The surface covered by this nanobody consisted of a beta strand and nearby helix and loop residues on a GCN5-related N-acetyltransferase 5-like domain-containing protein from Bacillota. The target sequence may represent a single domain of that protein. All structures and binding outcomes here were predicted by computation, and none was measured.

Target: MLISYLFDNLKVEKIILDTNINNTRAQHVYEKLGFKKIATRINSFKNQLGVFQSSIDYELINNDFLI

Starting nanobody: QVQLVESGGGLAKPGGSLRLSCVATGTISGIPLMGWYRQAPGKDRELVAEITEDRRTNYADSVKGRFTISRDDAKNAVYLQMSDLKSEDTAVYYCNIANRWDLPDGTMRLFYWGQGTRVTVSS

The two are predicted to dock like this:
């Protein structure tokens, strides 16, 4: 599984994934994988047409690094 | 695989100086954030300094004016110049970076720690 490889083999401390607020498929996938929503950034960037877009940040922490 | 190589720690007297270096090697696709944390015996790991790819910096209050963080993107390196060292600066110093990957649906940021370099400040 990719997450266990990142945590166990590559020693990654945490993973942050972001996606557009309108991308509900990616959001569902990240939540199913155990990521927790930690931020929503409204109108934080512009698309190719100059229209403001919003994103959601998701976090998964490697428990081996919690202190 | 990303690897962090830290160097520059050691023994210093109060008022002395040390320069820490950390070089990130491996598959790297831009580093939006680089930084230094420290952990003294029996204490939690704390932020010392961080620097973004556009060179904005943030320092812990306890080190402002004495420590300077800088980065060299050509070498994927981050540096901590420590001056006017005090006994309370004694700790293991850890390099921290975030590696960024572009995905079809967004981005992924992977956070890594170095193994640490010891700094001891004593008379």

Residues are numbered sequentially along each chain, without an antibody numbering scheme. In the starting design, the nanobody's CDR3 loop ran alongside the target strand from E13 to D18, pairing with it through backbone hydrogen bonds. Every mutation was made in the nanobody, and each trial was built on and compared with the best design so far.

## Trial 1: D54G

D54, in CDR2, had no stable contact with the target. Replacing it with glycine increased predicted affinity, and the mutation was kept. G54 made no stable contact either, although nanobody N96 gained a hydrogen bond to target E13. Any benefit was probably indirect, perhaps through loop shape or the removal of a negative charge.

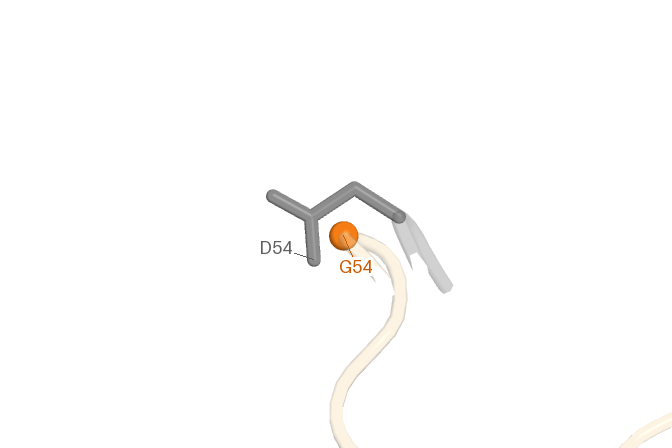
D54G is shown with the old side chain in gray and the new residue in orange, while no target residue (blue in these close-ups) is near enough to be drawn. Throughout, dashed lines are the polar contacts of just the one model drawn; the text goes by what most predictions agree on, which may be fewer bonds.

## Trial 2: R109H

R109, in CDR3, paired its backbone with target I16, packed against that residue and formed a salt bridge with target D57, despite lying near the positive target R41. With histidine, predicted affinity decreased. Only the backbone bond remained at this position. Elsewhere, nanobody D105 gained a hydrogen bond to target N23 and N96 lost its bond to target E13. Histidine is shorter and mostly uncharged, which probably cost it the salt bridge.

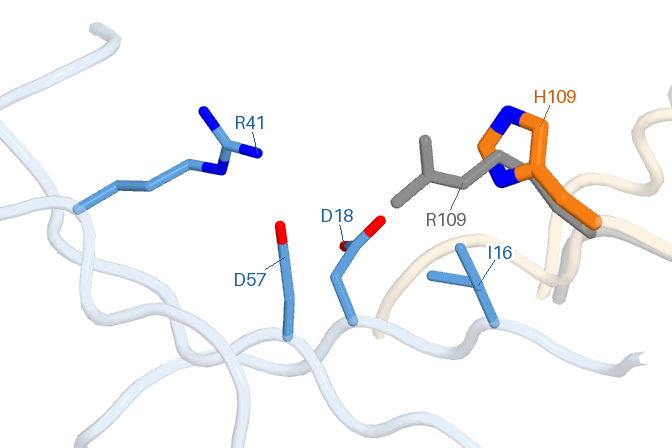
R109H is shown with target I16, D18, R41 and D57.

## Trial 3: T107D

T107, in CDR3, hydrogen-bonded to target D18 through both backbone and side chain. Aspartate lowered predicted affinity. The backbone bonds survived, but the side-chain bond gave way to two negative charges close together. A hydroxyl can donate a hydrogen bond to a carboxylate, whereas another carboxylate would tend to repel it.

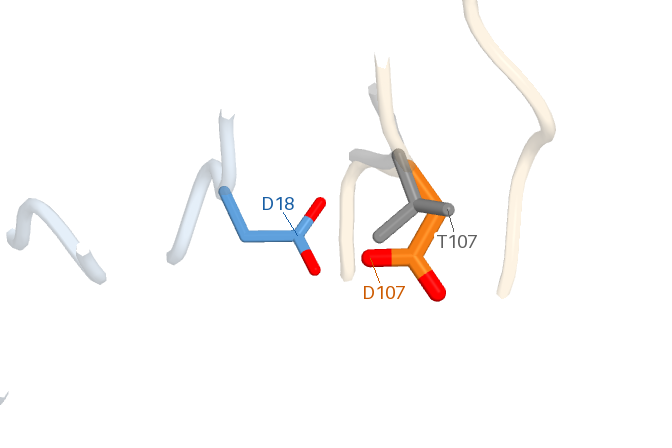
T107D is shown with target D18.

## Trial 4: Y112A

The CDR3 residue Y112 packed against target V12. Predicted affinity fell sharply when it became alanine. The variant could not be placed reliably on the target, so its contacts were unknown. Alanine's methyl group probably could not replace the ring's cover over this hydrophobic spot.

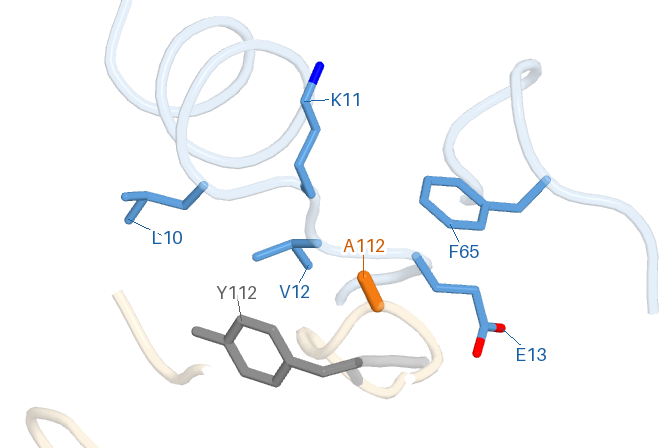
Y112A, laid onto the earlier design's pose, is shown with target L10, K11, V12, E13 and F65.

## Trial 5: L103F+F111Y

Both positions lie in CDR3. L103 only grazed target L17, while F111 made backbone bonds to target E13 and K14 and packed against those residues and I16. The pair decreased predicted affinity.

F103 had no stable contact, and Y111 kept the backbone bonds but stopped packing on E13. Nanobody N96 also lost its bond to E13, while T107 gained packing on target D18. Weaker contact around E13 may explain the result, but neither mutation was tested alone.

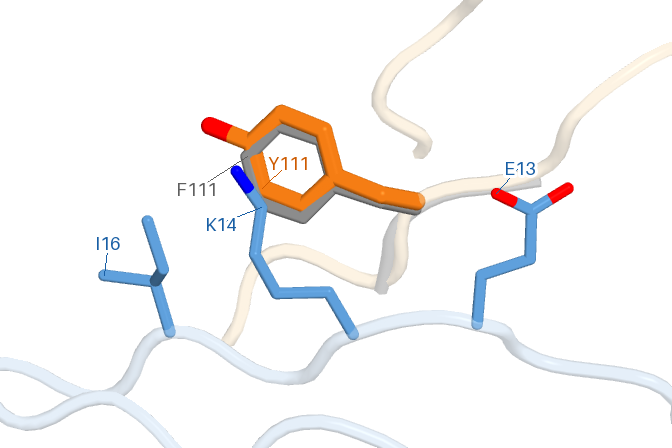
F111Y is shown with target E13, K14 and I16.

## Trial 6: N58K+T107S

N58, in CDR2, had no lasting target contact, and T107 held target D18 through backbone and side-chain hydrogen bonds. Predicted affinity rose, and both mutations joined D54G in the best design so far.

K58 likewise had no lasting contact. S107 preserved the bonds to D18, as its hydroxyl would allow, and nanobody D105 gained a hydrogen bond to target N23. Threonine's methyl group therefore seemed dispensable, though the gain could not be assigned to either mutation.

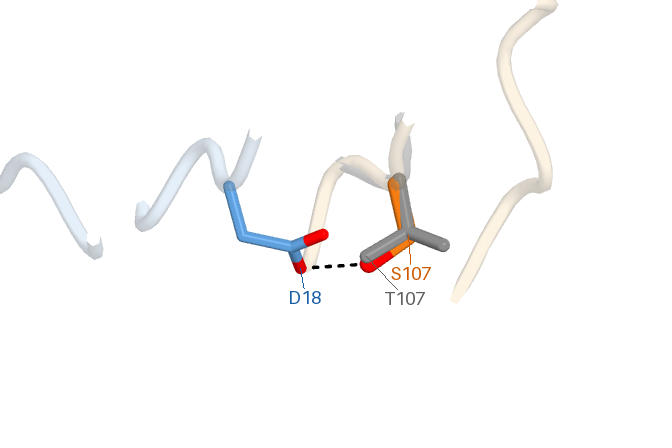
T107S is shown with target D18.

## Trial 7: R109Y

R109 contributed a backbone bond and packing at target I16, along with the salt bridge to target D57. Tyrosine brought a large decrease in predicted affinity. It kept both kinds of contact with I16, but the salt bridge disappeared, as did the side-chain bond from nanobody S107 to target D18. Packing apparently could not compensate for the missing charge, and the ring may have disturbed the neighboring bond.

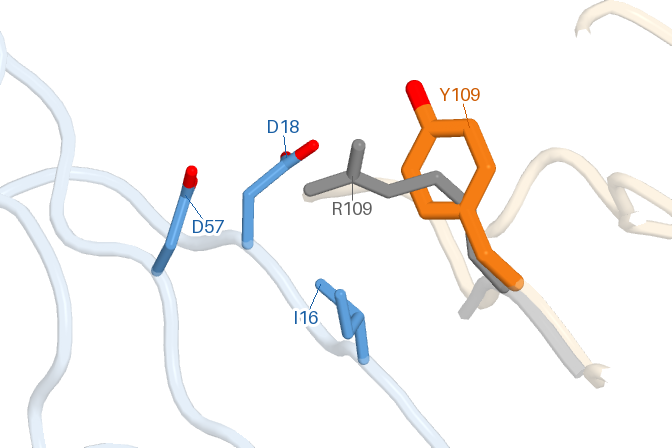
R109Y is shown with target I16, D18 and D57.

## Trial 8: F111W

F111 lay against target E13, K14 and I16, its backbone bonded to E13 and K14. With tryptophan in its place, predicted affinity dropped steeply. No dependable binding arrangement emerged. The larger ring may not have fitted across these side chains while the backbones stayed paired.

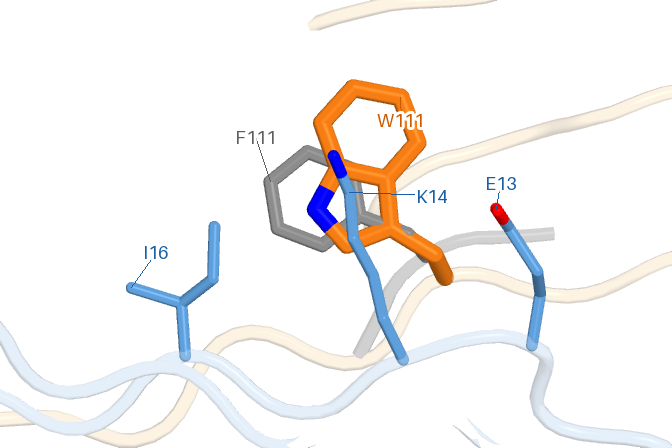
F111W is shown with target E13, K14 and I16.

## Trial 9: D102P

D102 sat in CDR3 without a stable target contact. Proline increased predicted affinity and was carried forward. P102 made no stable contact either, so the contacts did not explain the gain. Proline restricts the backbone and may have steadied the loop in its binding shape, or losing the negative charge may have helped.

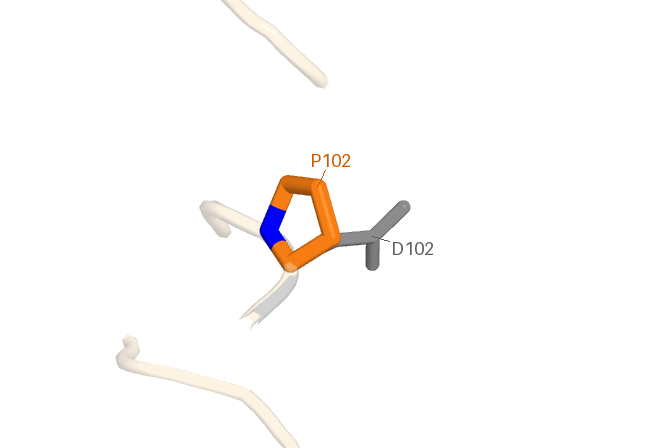
D102P is shown with no target residue near enough to be drawn.

## Trial 10: D105P

D105, also in CDR3, made a backbone hydrogen bond to target T19 and a side-chain bond to target N23. Here proline greatly reduced predicted affinity, and the position of the nanobody became uncertain. Proline has neither a polar side chain nor a backbone NH, so it probably could not reproduce those bonds, and it may also have distorted the loop.

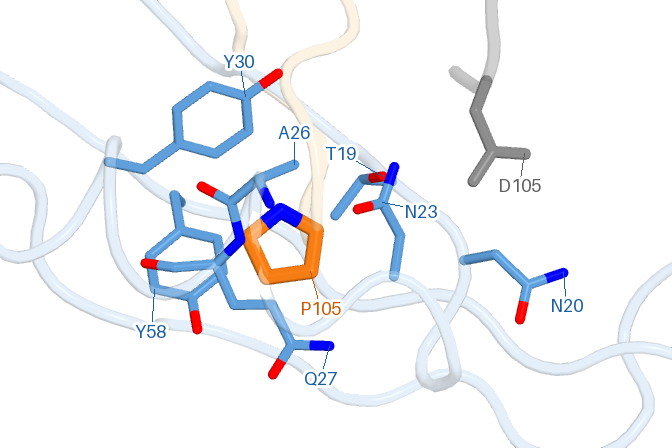
D105P, laid onto the earlier design's pose, is shown with target T19, N20, N23, A26, Q27, Y30 and Y58.

## Trial 11: S107G

S107 engaged target D18 with its backbone and its hydroxyl. A large fall in predicted affinity followed the change to glycine. The backbone bonds persisted and only the side-chain bond was lost. As with aspartate, this suggested that the hydroxyl mattered, although glycine's flexibility may have added to the cost.

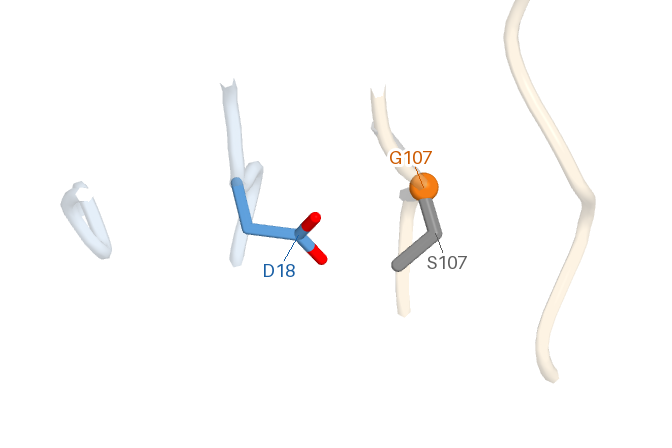
S107G is shown with target D18.

## Trial 12: R109W+F111Q

R109 touched target I16 and formed the salt bridge with target D57, while F111 covered target E13, K14 and I16. Together the mutations decreased predicted affinity sharply, leaving no trustworthy model of the complex. Tryptophan removed a positive charge and glutamine removed an aromatic surface. Either could have been damaging, and their effects could not be separated.

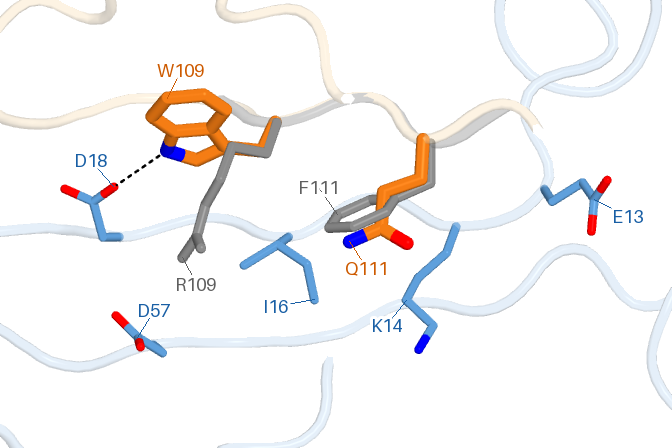
R109W+F111Q is shown with target E13, K14, I16, D18 and D57.

## Trial 13: S107L

The hydroxyl of S107 supplemented its backbone bonds to target D18. Predicted affinity was far lower with leucine, and the variant had no reliable placement. Leucine cannot donate a side-chain hydrogen bond and would put a bulky nonpolar group beside a carboxylate, a likely mismatch.

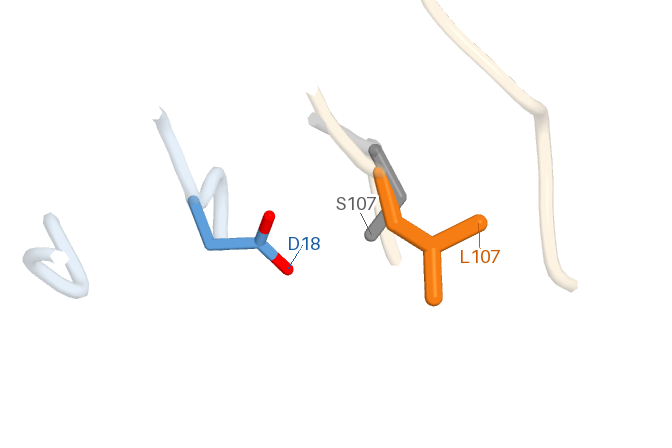
S107L is shown with target D18.

## Trial 14: N96T+G106T

By this point N96, at the base of CDR3, only brushed target E13. G106, further along the loop, lightly touched target D18 and T19. The double mutation caused a large decrease in predicted affinity, and the binding geometry was left unresolved. A branched side chain at 106 might have crowded the target or strained a turn that needed glycine, but N96T could also have been responsible.

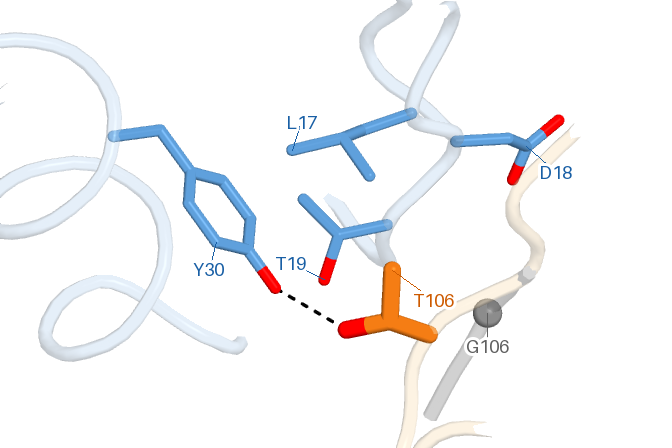
G106T is shown with target L17, D18, T19 and Y30.

## Trial 15: L110D

L110, in CDR3, nestled against a hydrophobic patch formed by target L6, V12 and I15. Predicted affinity decreased greatly with aspartate. No convincing complex was obtained, plausibly because burying a charge among nonpolar side chains is costly and the leucine's packing was gone.

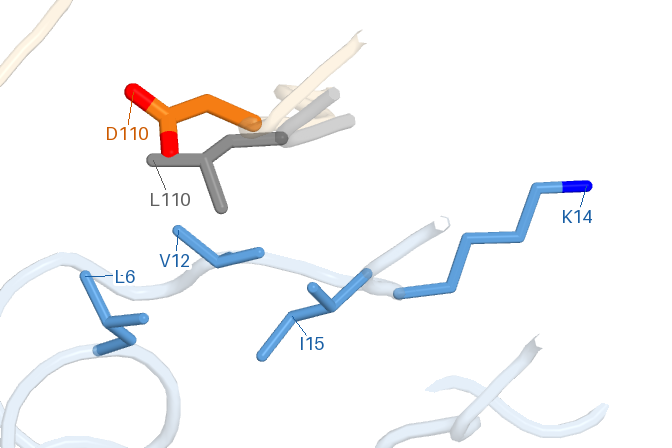
L110D, laid onto the earlier design's pose, is shown with target L6, V12, K14 and I15.

## Trial 16: D105N+R109F

D105 bonded to target T19 and N23, and R109 contacted target I16 and D57. Changing both sent predicted affinity down steeply, with no reliable structure from which to read contacts. Phenylalanine cannot form the salt bridge, which might have been enough to explain the loss. Whether asparagine alone would be tolerated at 105 remained open.

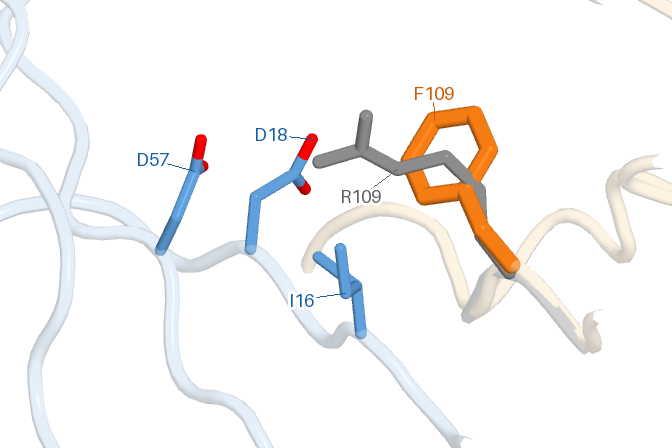
R109F is shown with target I16, D18 and D57.

## Trial 17: D105G

D105 reached target T19 with its backbone and target N23 with its side chain. Glycine produced a large drop in predicted affinity. The T19 bond remained, but the N23 bond was lost and nanobody F111 no longer packed on target E13. Together with the proline result, this suggested that the aspartate side chain helped anchor this end of the loop.

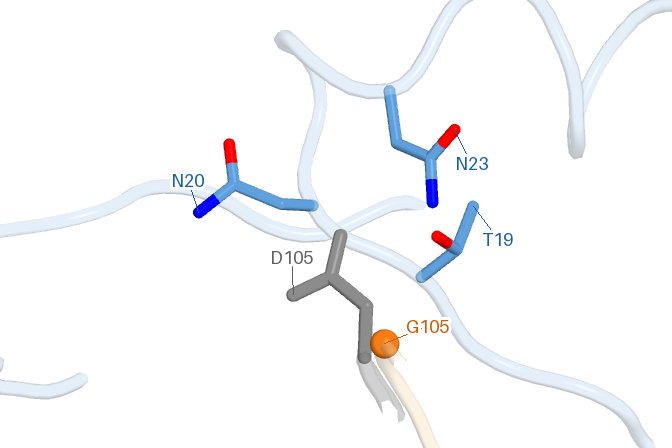
D105G is shown with target T19, N20 and N23.

## Trial 18: R109T

R109 lay across target I16 and reached target D57 with its charged tip. Predicted affinity decreased with threonine. T109 retained only the backbone bond to I16, and nanobody F111 lost its packing on target E13. Like histidine, threonine seemed to lack the reach and charge for the salt bridge, and relief from the nearby positive target R41 did not appear to compensate.

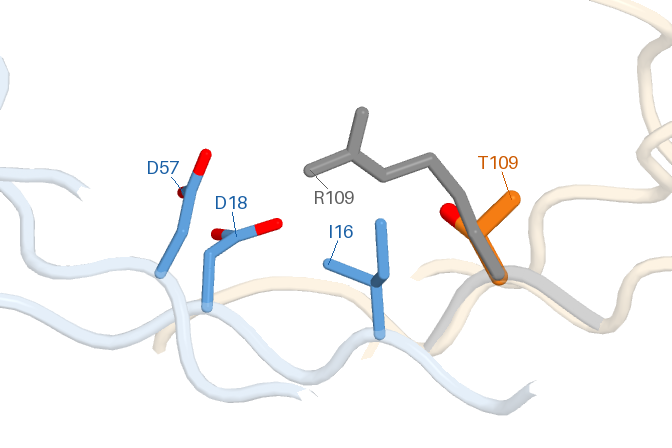
R109T is shown with target I16, D18 and D57.

## Trial 19: R109Y

Tyrosine was tried again, now in a design carrying D102P, where R109 still contacted target I16 and D57. The decrease in predicted affinity was large. Y109 kept the I16 contacts without the salt bridge, nanobody S107 lost its side-chain bond to target D18, and F111 lost its packing on target E13. Disruption of these neighbors may explain why tyrosine cost more than histidine or threonine.

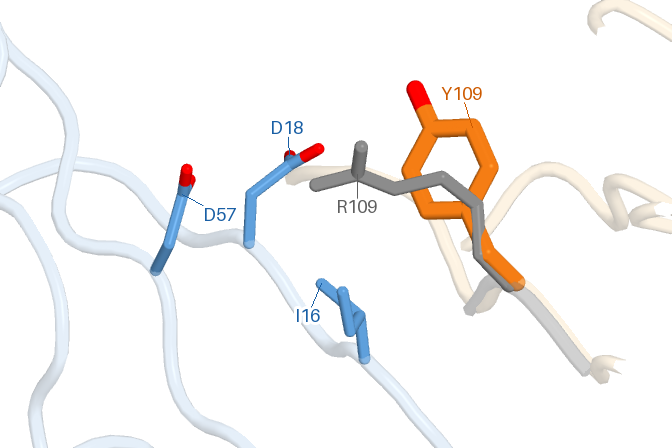
R109Y is shown with target I16, D18 and D57.

## The resulting design and the target's preferences

The best design overall came from trial 9 and carried D54G+N58K+D102P+T107S. Its predicted affinity was much higher than that of the starting nanobody, and its interface was modelled with confidence.

Final nanobody: QVQLVESGGGLAKPGGSLRLSCVATGTISGIPLMGWYRQAPGKDRELVAEITEGRRTKYADSVKGRFTISRDDAKNAVYLQMSDLKSEDTAVYYCNIANRWPLPDGSMRLFYWGQGTRVTVSS

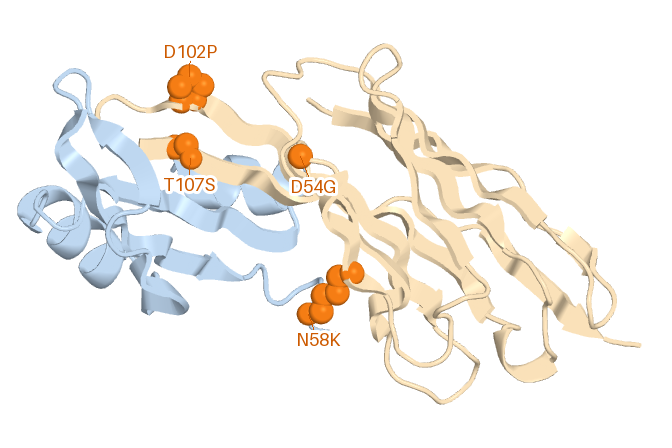
The whole final complex is shown with the target in pale blue, the nanobody in pale orange and the side chains that differ from the start as orange spheres.

The predictions favored a CDR3 whose backbone paired with the target strand at nanobody positions 107, 109 and 111, supported by well-matched side chains. On the polar side, they favored aspartate at 105 for target N23, a small hydroxyl-bearing residue at 107 for target D18, and arginine at 109 for target D57. On the nonpolar side, they favored leucine at 110 against target L6, V12 and I15, phenylalanine at 111 across target E13, K14 and I16, and tyrosine at 112 over target V12.

Other contacts went untested. Nanobody M108 packed on target I15 and L17, while in the framework Q1 met target L10, R45 met target I67, and W113 touched target F65 and hydrogen-bonded to target E13.

The predictions disfavored glycine or proline at 105, loss of the hydroxyl at 107, uncharged and especially large aromatic replacements at 109, a negative charge at 110, tryptophan at 111 and alanine at 112. They favored preserving the chemistry of this contact stretch and making changes around it, as at 54 and 102, where predicted affinity increased without any stable target contact.